# Reshaping a nanobody against a Thermotoga alkylhydroperoxidase

The target is an alkylhydroperoxidase, or possibly one domain of it, from an unclassified Thermotoga.

Target sequence: MGDFELWRKTFPEVSGAVMRMRNKSFSDGAIPAKYKVLMALLVSVMEKCKPCAQSYYRKALELGATDEEIKEVFEVAITMGACISETWAREVWKYGRNIENQGESCCK

The binder is a 115-residue nanobody, numbered sequentially along its chain rather than by an antibody scheme.

Starting nanobody: EVQLVESGGGLVQAGESLRLSCAASGSTLKLYAAGWYRQPPGKQREGVAAINAAGKITYAESVKGRFAISKANAKNTVYLQMNSLRPEDTAVYYCKVLMGMEYYWGQGTQVTVSS

Co-folded model of the target and the binder:
């Protein structure tokens, strides 16, 4: 019995609920299932979940995603990583500049 | 609940053909992708053929040119046409489908090819 099958047998209520959520959230709707799975791949990369990334990469290919589409997901992930770091860096620099501006001379 | 009904197996002579079917029922979930696997006597299960949602098809080298996978999305049914059968094709054949975001396996159907 595989690790995932044992998990589902051992925790049927919680794992069943997650399965129902996946089926609801990733079904074709306003956004086709392929693109929802590509979003999940993006999140998996950003959150550094290796088994998630492997699973959603495979599912993306099975839903017809091209190599080019998957490469763009990685490009978006890299760009977002840079944006997140830049946004935080600007806040820290702004905070440091405000500390410097709020300081008073100890002489008169 | 998704239910898979496999059919079309049996005993045939070498050189003959069989067509396997795998019909999914009992669900409103969409059939996105499917594949056929086989387990020869005393051996591990191996992939035979797969088809994705865009219609891209992959075959094991040992069956290329002899087997053909297809799907009928309106019927939620997957097929495997097996031509020019050989004794080494003897195995239990399983379908595996991606319905919604979960995988489901069929119960297996025996194919026996006598020389």
């Amino acid at each position: 019995m595989g690790d995932f099958e044992l998990w589902r047998k051992t925790f049927p209520e919680v794992s069943g609920a997650v399965m129902r959520m996946r089926n609801k959230s990733f079904s074709d709707g306003a956004i086709p299932a392929k693109y929802k799975v590509l979003m999940a791949l993006l999140v998996s990369v950003m959150e550094k979940c290796k088994p998630c990334a492997q699973s959603y990469y495979r599912k993306a290919l099975e839903l017809g995603a091209t190599d080019e589409e998957i490469k763009e997901v990685f490009e978006v992930a890299i760009t977002m990583g840079a944006c997140i770091s830049e946004t935080w860096a600007r806040e820290v620099w702004k905070y440091g500049r405000n500390i410097e501006n709020q300081g008073e001379s100890c002489c008169k | 609940e998704v239910q898979l009904v496999e059919s079309g197996g049996g005993l045939v002579q070498a050189g003959e053909s069989l067509r396997l079917s795998c019909a999914a029922s009992g669900s409103t979930l969409k059939l996105y992708a499917a594949g056929w696997y086989r387990q020869p006597p005393g051996k591990q299960r191996e992939g035979v053929a797969a088809i994705n949602a865009a219609g891209k098809i992959t075959y094991a080298e040992s069956v290329k040119g002899r087997f053909a996978i297809s799907k009928a999305n309106a019927k939620n049914t997957v097929y495997l046409q097996m031509n020019s059968l050989r004794p080494e094709d003897t195995a239990v054949y399983y379908c595996k489908v991606l319905m919604g975001m979960e995988y489901y396996w069929g119960q297996g159907t025996q194919v026996t090819v006598s020389s």

The site is mostly helical. It mixes hydrophobic target residues, including Met19, Phe26, Val37 and Leu63, with polar and charged ones such as Arg22, Asn23, Arg58, Lys59 and Glu62.

All structures and binding outcomes here are computer predictions, judged by a model's interface score rather than by experiment. Each step alters the working design, the best so far, and is compared with it.

## Step 1: L98F/E102Y

In the nanobody's CDR3, Leu98 only grazes target Glu62, while Glu102 lies against Met19 and forms a salt bridge with Arg22. Replacing both with aromatics is predicted to boost binding, and this becomes the working design.

Phe98 meets target Lys59, Glu62 and Leu63, though binder Met101 loses Leu63. Tyr102 hydrogen-bonds to Arg22 and rests against it, Met19 and Asn23. Broader packing may outweigh the lost salt bridge, but neither substitution can be credited alone.

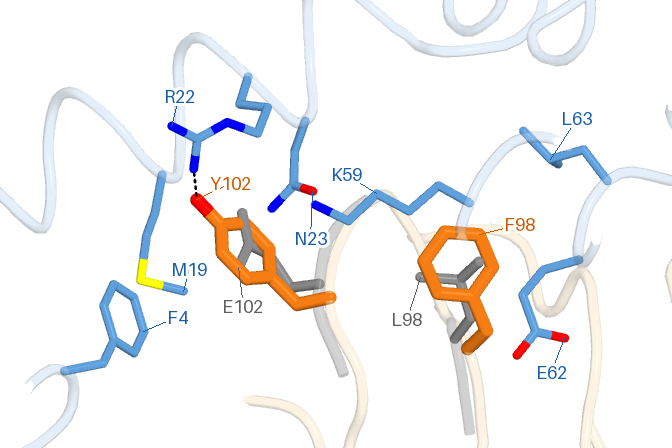
L98F/E102Y near target Met19, Arg22, Lys59 and Glu62, with old side chains in gray, new ones in orange and target residues in blue. Only one of the repeated predictions is pictured each time, with dashes for its possible hydrogen bonds; the text goes by what most predictions agree on, which may be fewer bonds.

## Step 2: T58E

Binder Thr58, in CDR2, has no lasting contact with the target. Glutamate is predicted to be tolerated, scoring about the same, and the working design stays as it is. Glu58 makes no steady contact either, which probably explains the indifference.

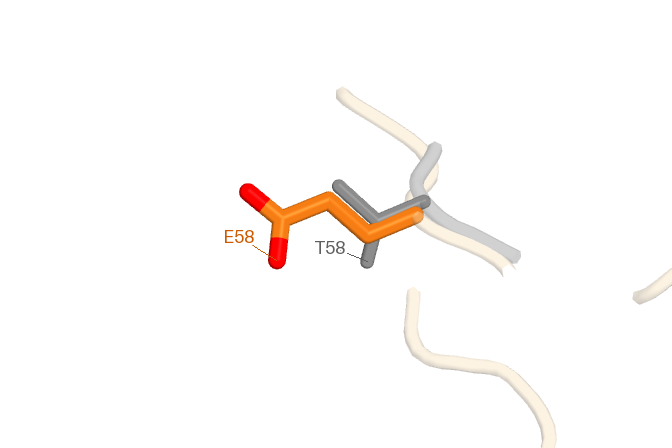
T58E, with no target residue near enough to draw.

## Step 3: Y32W/T58E/F98L/M99L

Tyr32 in CDR1 sits against target Ala33 and Leu63, and Phe98 against Lys59, Glu62 and Leu63. Thr58 and Met99 make no stable contact. The variant is superior by the score, so all four substitutions carry forward.

Trp32 offers the same hydrophobic partners a larger ring. Leu98 keeps Lys59 and Glu62, Leu99 brushes Asn23, and Glu58 remains uninvolved. Binder Met101 also gains packing with target Tyr56 and Lys59. The benefit could come from the tryptophan, a resettled CDR3, or both.

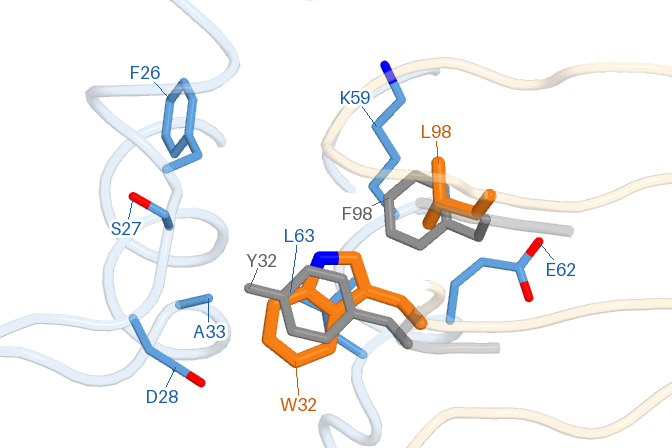
Y32W and F98L with target Ala33, Lys59, Glu62 and Leu63.

## Step 4: L98K/Y104F

Binder Leu98 lies against target Lys59 and Glu62, and Tyr104 just reaches Met19. This pair is expected to reduce affinity sharply and is dropped. The model cannot place the variant confidently. A lysine beside Lys59 might be repelled, though the loss of the tyrosine hydroxyl could also matter.

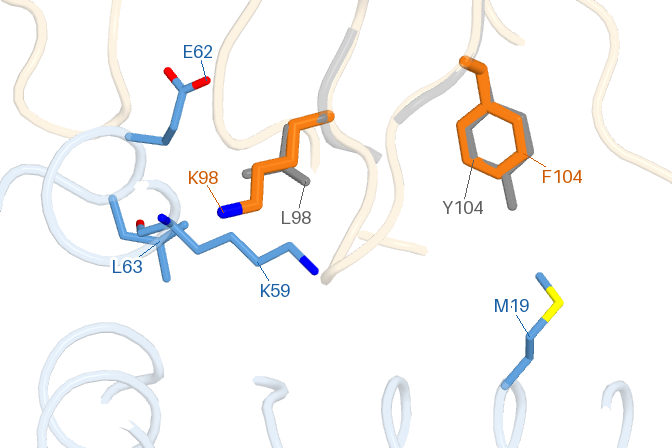
L98K/Y104F overlaid on the working design's pose, near target Met19, Lys59 and Glu62.

## Step 5: A33W

The nanobody's own Ala33, in CDR1, touches target Glu62. Tryptophan here is predicted to be advantageous and joins the working design.

Trp33 has the same partner, while binder Tyr103 gains contact with Lys59 and Leu98 lets go of Glu62. The broad indole probably covers more of the glutamate's carbon chain than a methyl group can.

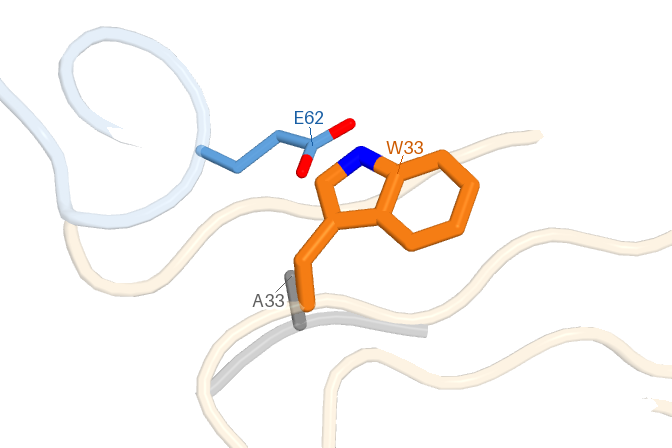
A33W beside target Glu62.

## Step 6: K30R/W32M/N52H/L98Y

Binder Lys30 skims target Asp28, Trp32 contacts Ala33 and Leu63, and Leu98 contacts Lys59. Asn52, in CDR2, hydrogen-bonds to the Leu61 backbone and leans on Glu62.

The combination is far inferior by the score and is discarded. No reliable pose emerges. Losing the tryptophan ring or the asparagine's hydrogen bond could contribute, but the effects cannot be separated.

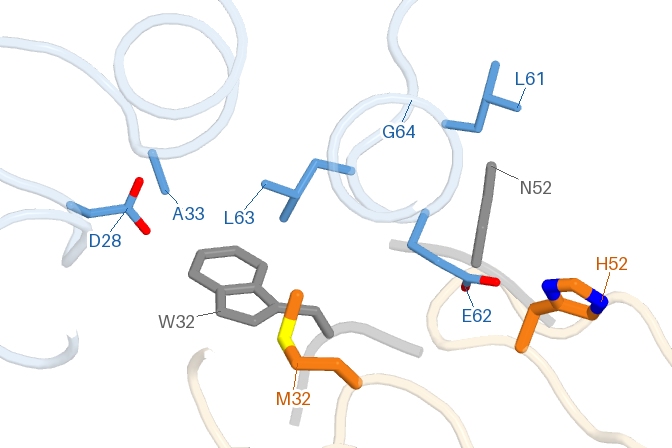
W32M and N52H near target Ala33, Leu61, Glu62 and Leu63.

## Step 7: W32H/W33H/N52Q/Y102V

Binder Trp32 covers target Ala33 and Leu63, Trp33 covers Glu62, and Asn52 bonds to Leu61. Tyr102 now spans Phe4, Met19, Arg22 and Asn23, with its hydrogen bond to Arg22.

These substitutions are predicted to be severely damaging, and none is kept. The binding arrangement becomes uncertain, plausibly because large aromatics shrink on both CDR1 and CDR3 at once.

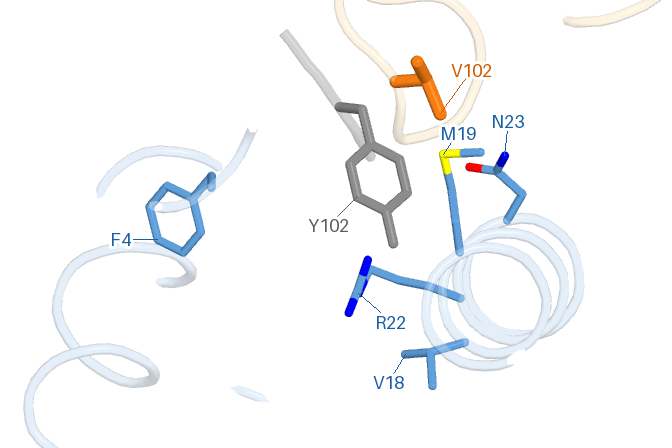
Y102V among target Phe4, Met19, Arg22 and Asn23.

## Step 8: L29V/K30Q/N52R/L98Y

In CDR1, Leu29 rests on target Asn23 and Lys30 lightly touches Asp28. Asn52 holds the Leu61 backbone, and Leu98 meets Lys59.

Predicted binding diminishes greatly, so the working design stands. With no trustworthy pose, the cause is open. Arginine may be too long for the asparagine's place, and L98Y is shared with step 6.

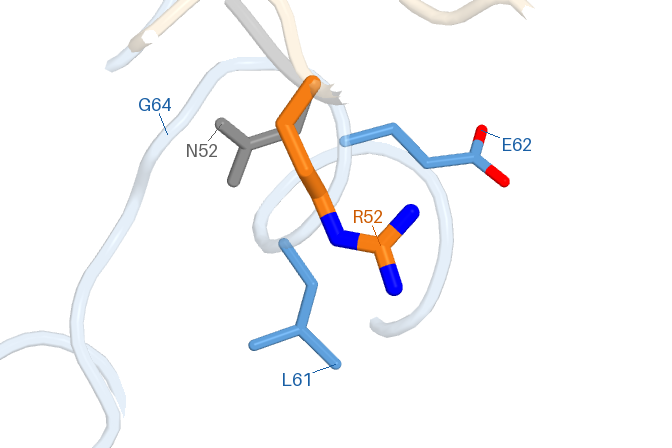
N52R superimposed on the working design's pose, beside target Leu61, Glu62 and Gly64.

## Step 9: Y102R

Binder Tyr102 lies across target Phe4, Met19, Arg22 and Asn23. Arginine in its place is expected to reduce affinity and is not adopted.

Arg102 retains Met19 but loses the other partners and the hydrogen bond. It also comes up against target Arg8, a like charge. This single substitution suggests that the patch suits a neutral ring better than a flexible cation.

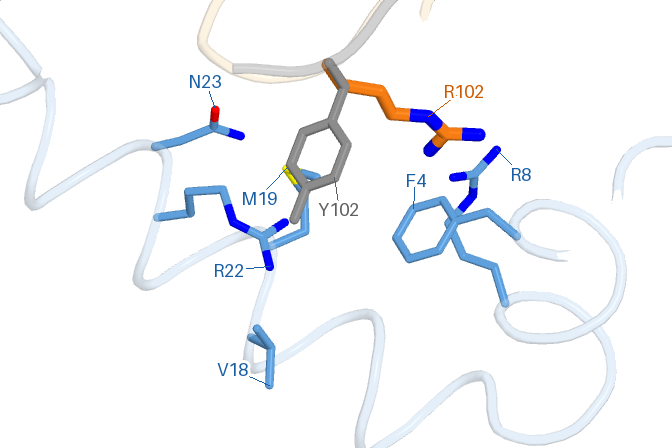
Y102R with target Phe4, Arg8, Met19 and Arg22.

## Step 10: M101I/Y102F

Binder Met101 nestles among target Arg22, Phe26, Val37 and Leu63, its backbone hydrogen-bonding to Asn23 and Lys59. Next door, Tyr102 bonds to Arg22. Although chemically conservative, the pair is far inferior by the score and is set aside.

Ile101 misses Val37, Leu63 and the Asn23 bond, while Phe102 loses Phe4 and the Arg22 bond. Binder Trp32 picks up Asp28. Methionine's reach and tyrosine's hydroxyl may both matter.

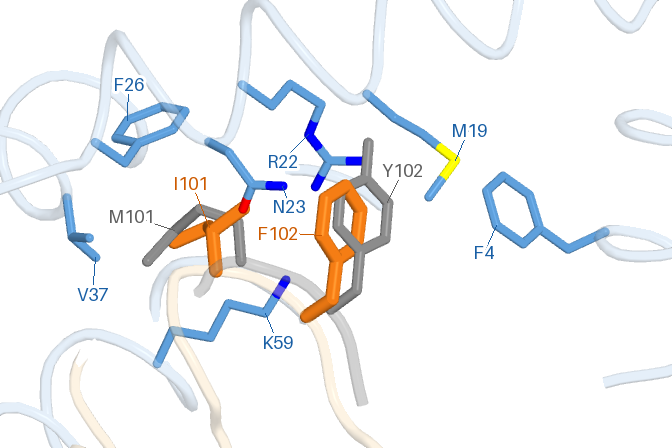
M101I/Y102F with target Phe4, Arg22, Phe26 and Val37.

## Step 11: A54G/Y102T

Ala54 in CDR2 has only glancing contact with target Gly64, whereas Tyr102 covers the patch around Met19. Shrinking both is predicted to diminish binding, and the variant is left behind.

Gly54 still grazes Gly64, but Thr102 only brushes Met19 and Asn23, and binder Tyr103 loses its hydrogen bond to Arg58. The contacts point toward the missing ring as the likelier cause.

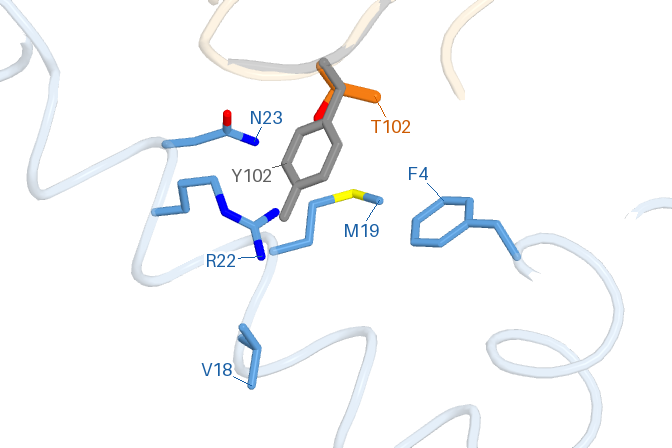
Y102T near target Phe4, Met19, Arg22 and Asn23.

## Step 12: N52D/A54V/Y102D/Y103S

Binder Asn52 bonds to target Leu61, Ala54 skims Gly64, and Tyr102 bonds to Arg22. Tyr103 hydrogen-bonds to Arg58 and Glu62 while lying against Lys59 and Glu62.

A steep fall in affinity is expected, and the set is rejected. The model finds no convincing placement. Both tyrosine rings are gone, and Asp52 would bring negative charge near Glu62, so several causes are plausible.

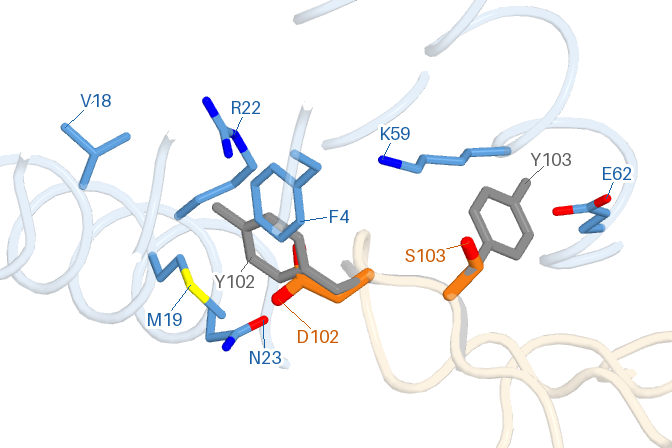
Y102D/Y103S laid onto the working design's pose, near target Met19, Arg22, Lys59 and Glu62.

## Step 13: N52D/A53G/L98V/Y104T

Beside Asn52 and its Leu61 bond, binder Ala53 makes a backbone-to-backbone hydrogen bond with target Glu62 and touches Leu63. Leu98 meets Lys59, and Tyr104 grazes Met19.

The changes are predicted to be highly damaging and go no further. The pose is again unresolved. Aspartate cannot donate asparagine's side-chain hydrogen bond, and glycine may loosen CDR2, though neither is tested alone.

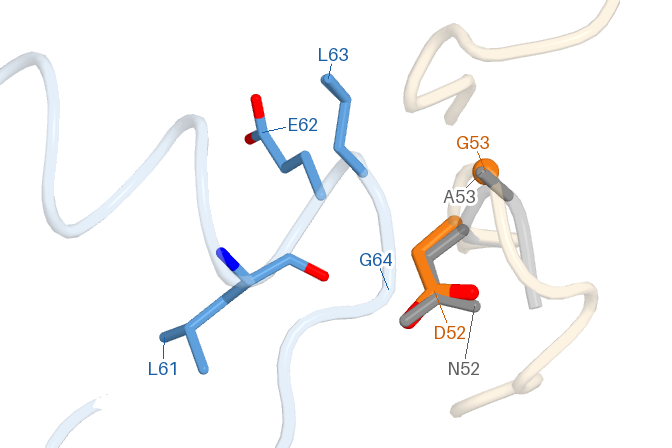
N52D/A53G placed on the working design's pose, beside target Leu61, Glu62 and Leu63.

## Step 14: L98A/Y102N

Binder Leu98 rests on target Lys59, and Tyr102 stretches from Phe4 to Asn23. By the score, the smaller pair is far inferior, leaving the working design unchanged.

Ala98 hardly reaches Lys59, and Asn102 keeps only Met19. Elsewhere, binder Met101 trades Val37 for packing on Asn23, Gly100 makes a backbone bond to Lys59, and Trp32 meets Phe26. These gains apparently cannot replace the lost side-chain surface.

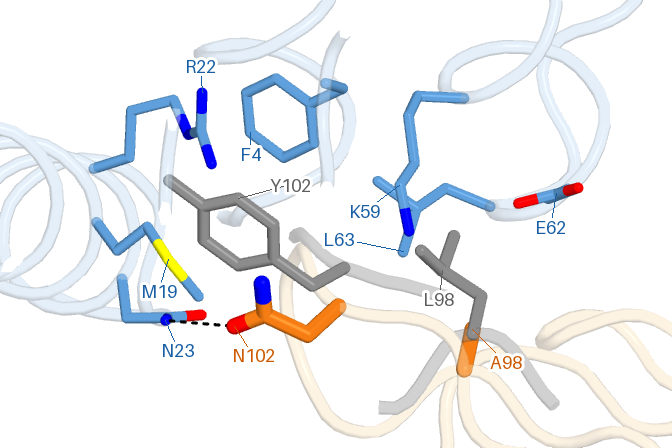
L98A/Y102N with target Met19, Arg22, Asn23 and Lys59.

## Step 15: A54V/M101L

Binder Ala54 sits at the fringe by target Gly64, while Met101 reaches past Arg22 and Phe26 to Val37 and Leu63. The variant is expected to reduce affinity and is not retained.

Val54 makes fuller contact with Gly64. Leu101 preserves both backbone bonds and touches Arg22, Phe26 and Lys59, but misses Val37 and Leu63. As with isoleucine, a shorter, branched chain seems to fit less well.

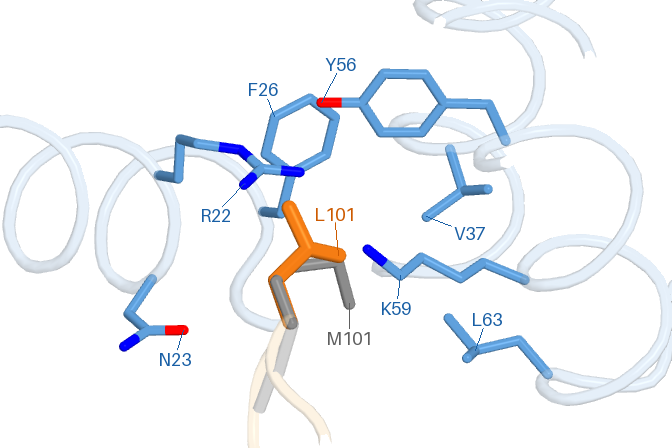
M101L among target Arg22, Phe26, Val37 and Leu63.

## Step 16: A53N/M101W

Binder Ala53 bonds to the target's Glu62 backbone and touches Leu63, which Met101 also contacts along with Val37. Enlarging both is predicted to diminish binding greatly, so neither change stays.

Asn53 keeps alanine's contacts and adds a hydrogen bond to the Leu63 backbone. Trp101 meets Tyr56 and Lys59 but loses Val37 and Leu63, and binder Tyr102 no longer packs against Arg22. The rigid indole may fit poorly and disturb its neighbor.

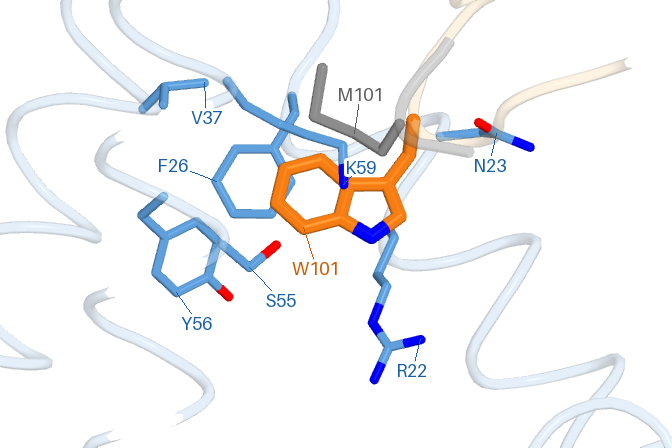
M101W with target Arg22, Phe26, Val37 and Tyr56.

## Step 17: M101W/Y102V

Binder Met101 fills the space by target Phe26, Val37 and Leu63, and Tyr102 covers the patch by Met19 and Arg22. This pair is predicted to be very damaging and is dropped.

Trp101 does reach Val37 here, but lacks Leu63 and the backbone bond to Lys59. Val102 contacts only Met19, and binder Leu29 loses Asn23. Bulk at one position apparently does not compensate for its loss at the next.

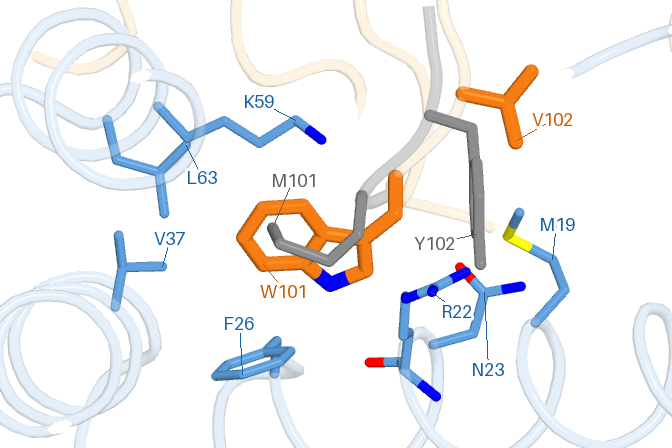
M101W/Y102V with target Met19, Arg22, Phe26 and Val37.

## The final design

The best design overall comes from step 5 and carries Y32W/A33W/T58E/M99L/E102Y. It is far superior to the starting nanobody by the score, and its interface is predicted with confidence.

Final sequence: EVQLVESGGGLVQAGESLRLSCAASGSTLKLWWAGWYRQPPGKQREGVAAINAAGKIEYAESVKGRFAISKANAKNTVYLQMNSLRPEDTAVYYCKVLLGMYYYWGQGTQVTVSS

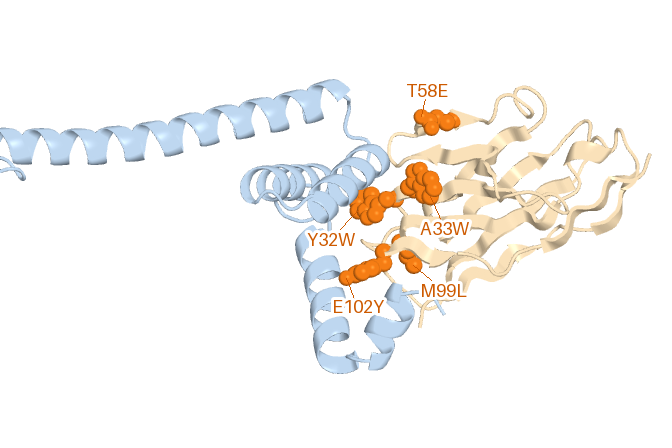
The final complex, with the target in pale blue, the binder in pale orange and side chains that differ from the start as orange spheres.

## What this target wants

The predictions favor a CDR3 built around Met101 and Tyr102. Position 101 appears to need a long, flexible, unbranched hydrophobe that reaches target Phe26, Val37 and Leu63 while its backbone bonds to Asn23 and Lys59. Position 102 suits tyrosine, whose ring covers the Met19 patch and whose hydroxyl can bond to Arg22. Alongside them, binder Tyr103 links Arg58 and Glu62, and Leu98 lies against Lys59.

In CDR1, the model favors tryptophan at 33, over target Glu62. The best design also has Trp32 against target Ala33 and Leu63, and Leu29 against Asn23. In CDR2, Asn52 and Ala53 hold the backbone of Leu61 and Glu62, while binder position 58 seems to matter little.

The predictions argue against arginine or small residues at 102, branched or bulky residues at 101, and replacing Asn52. Apart from Y102R, those warnings come from combined substitutions, so they are less certain for any one position.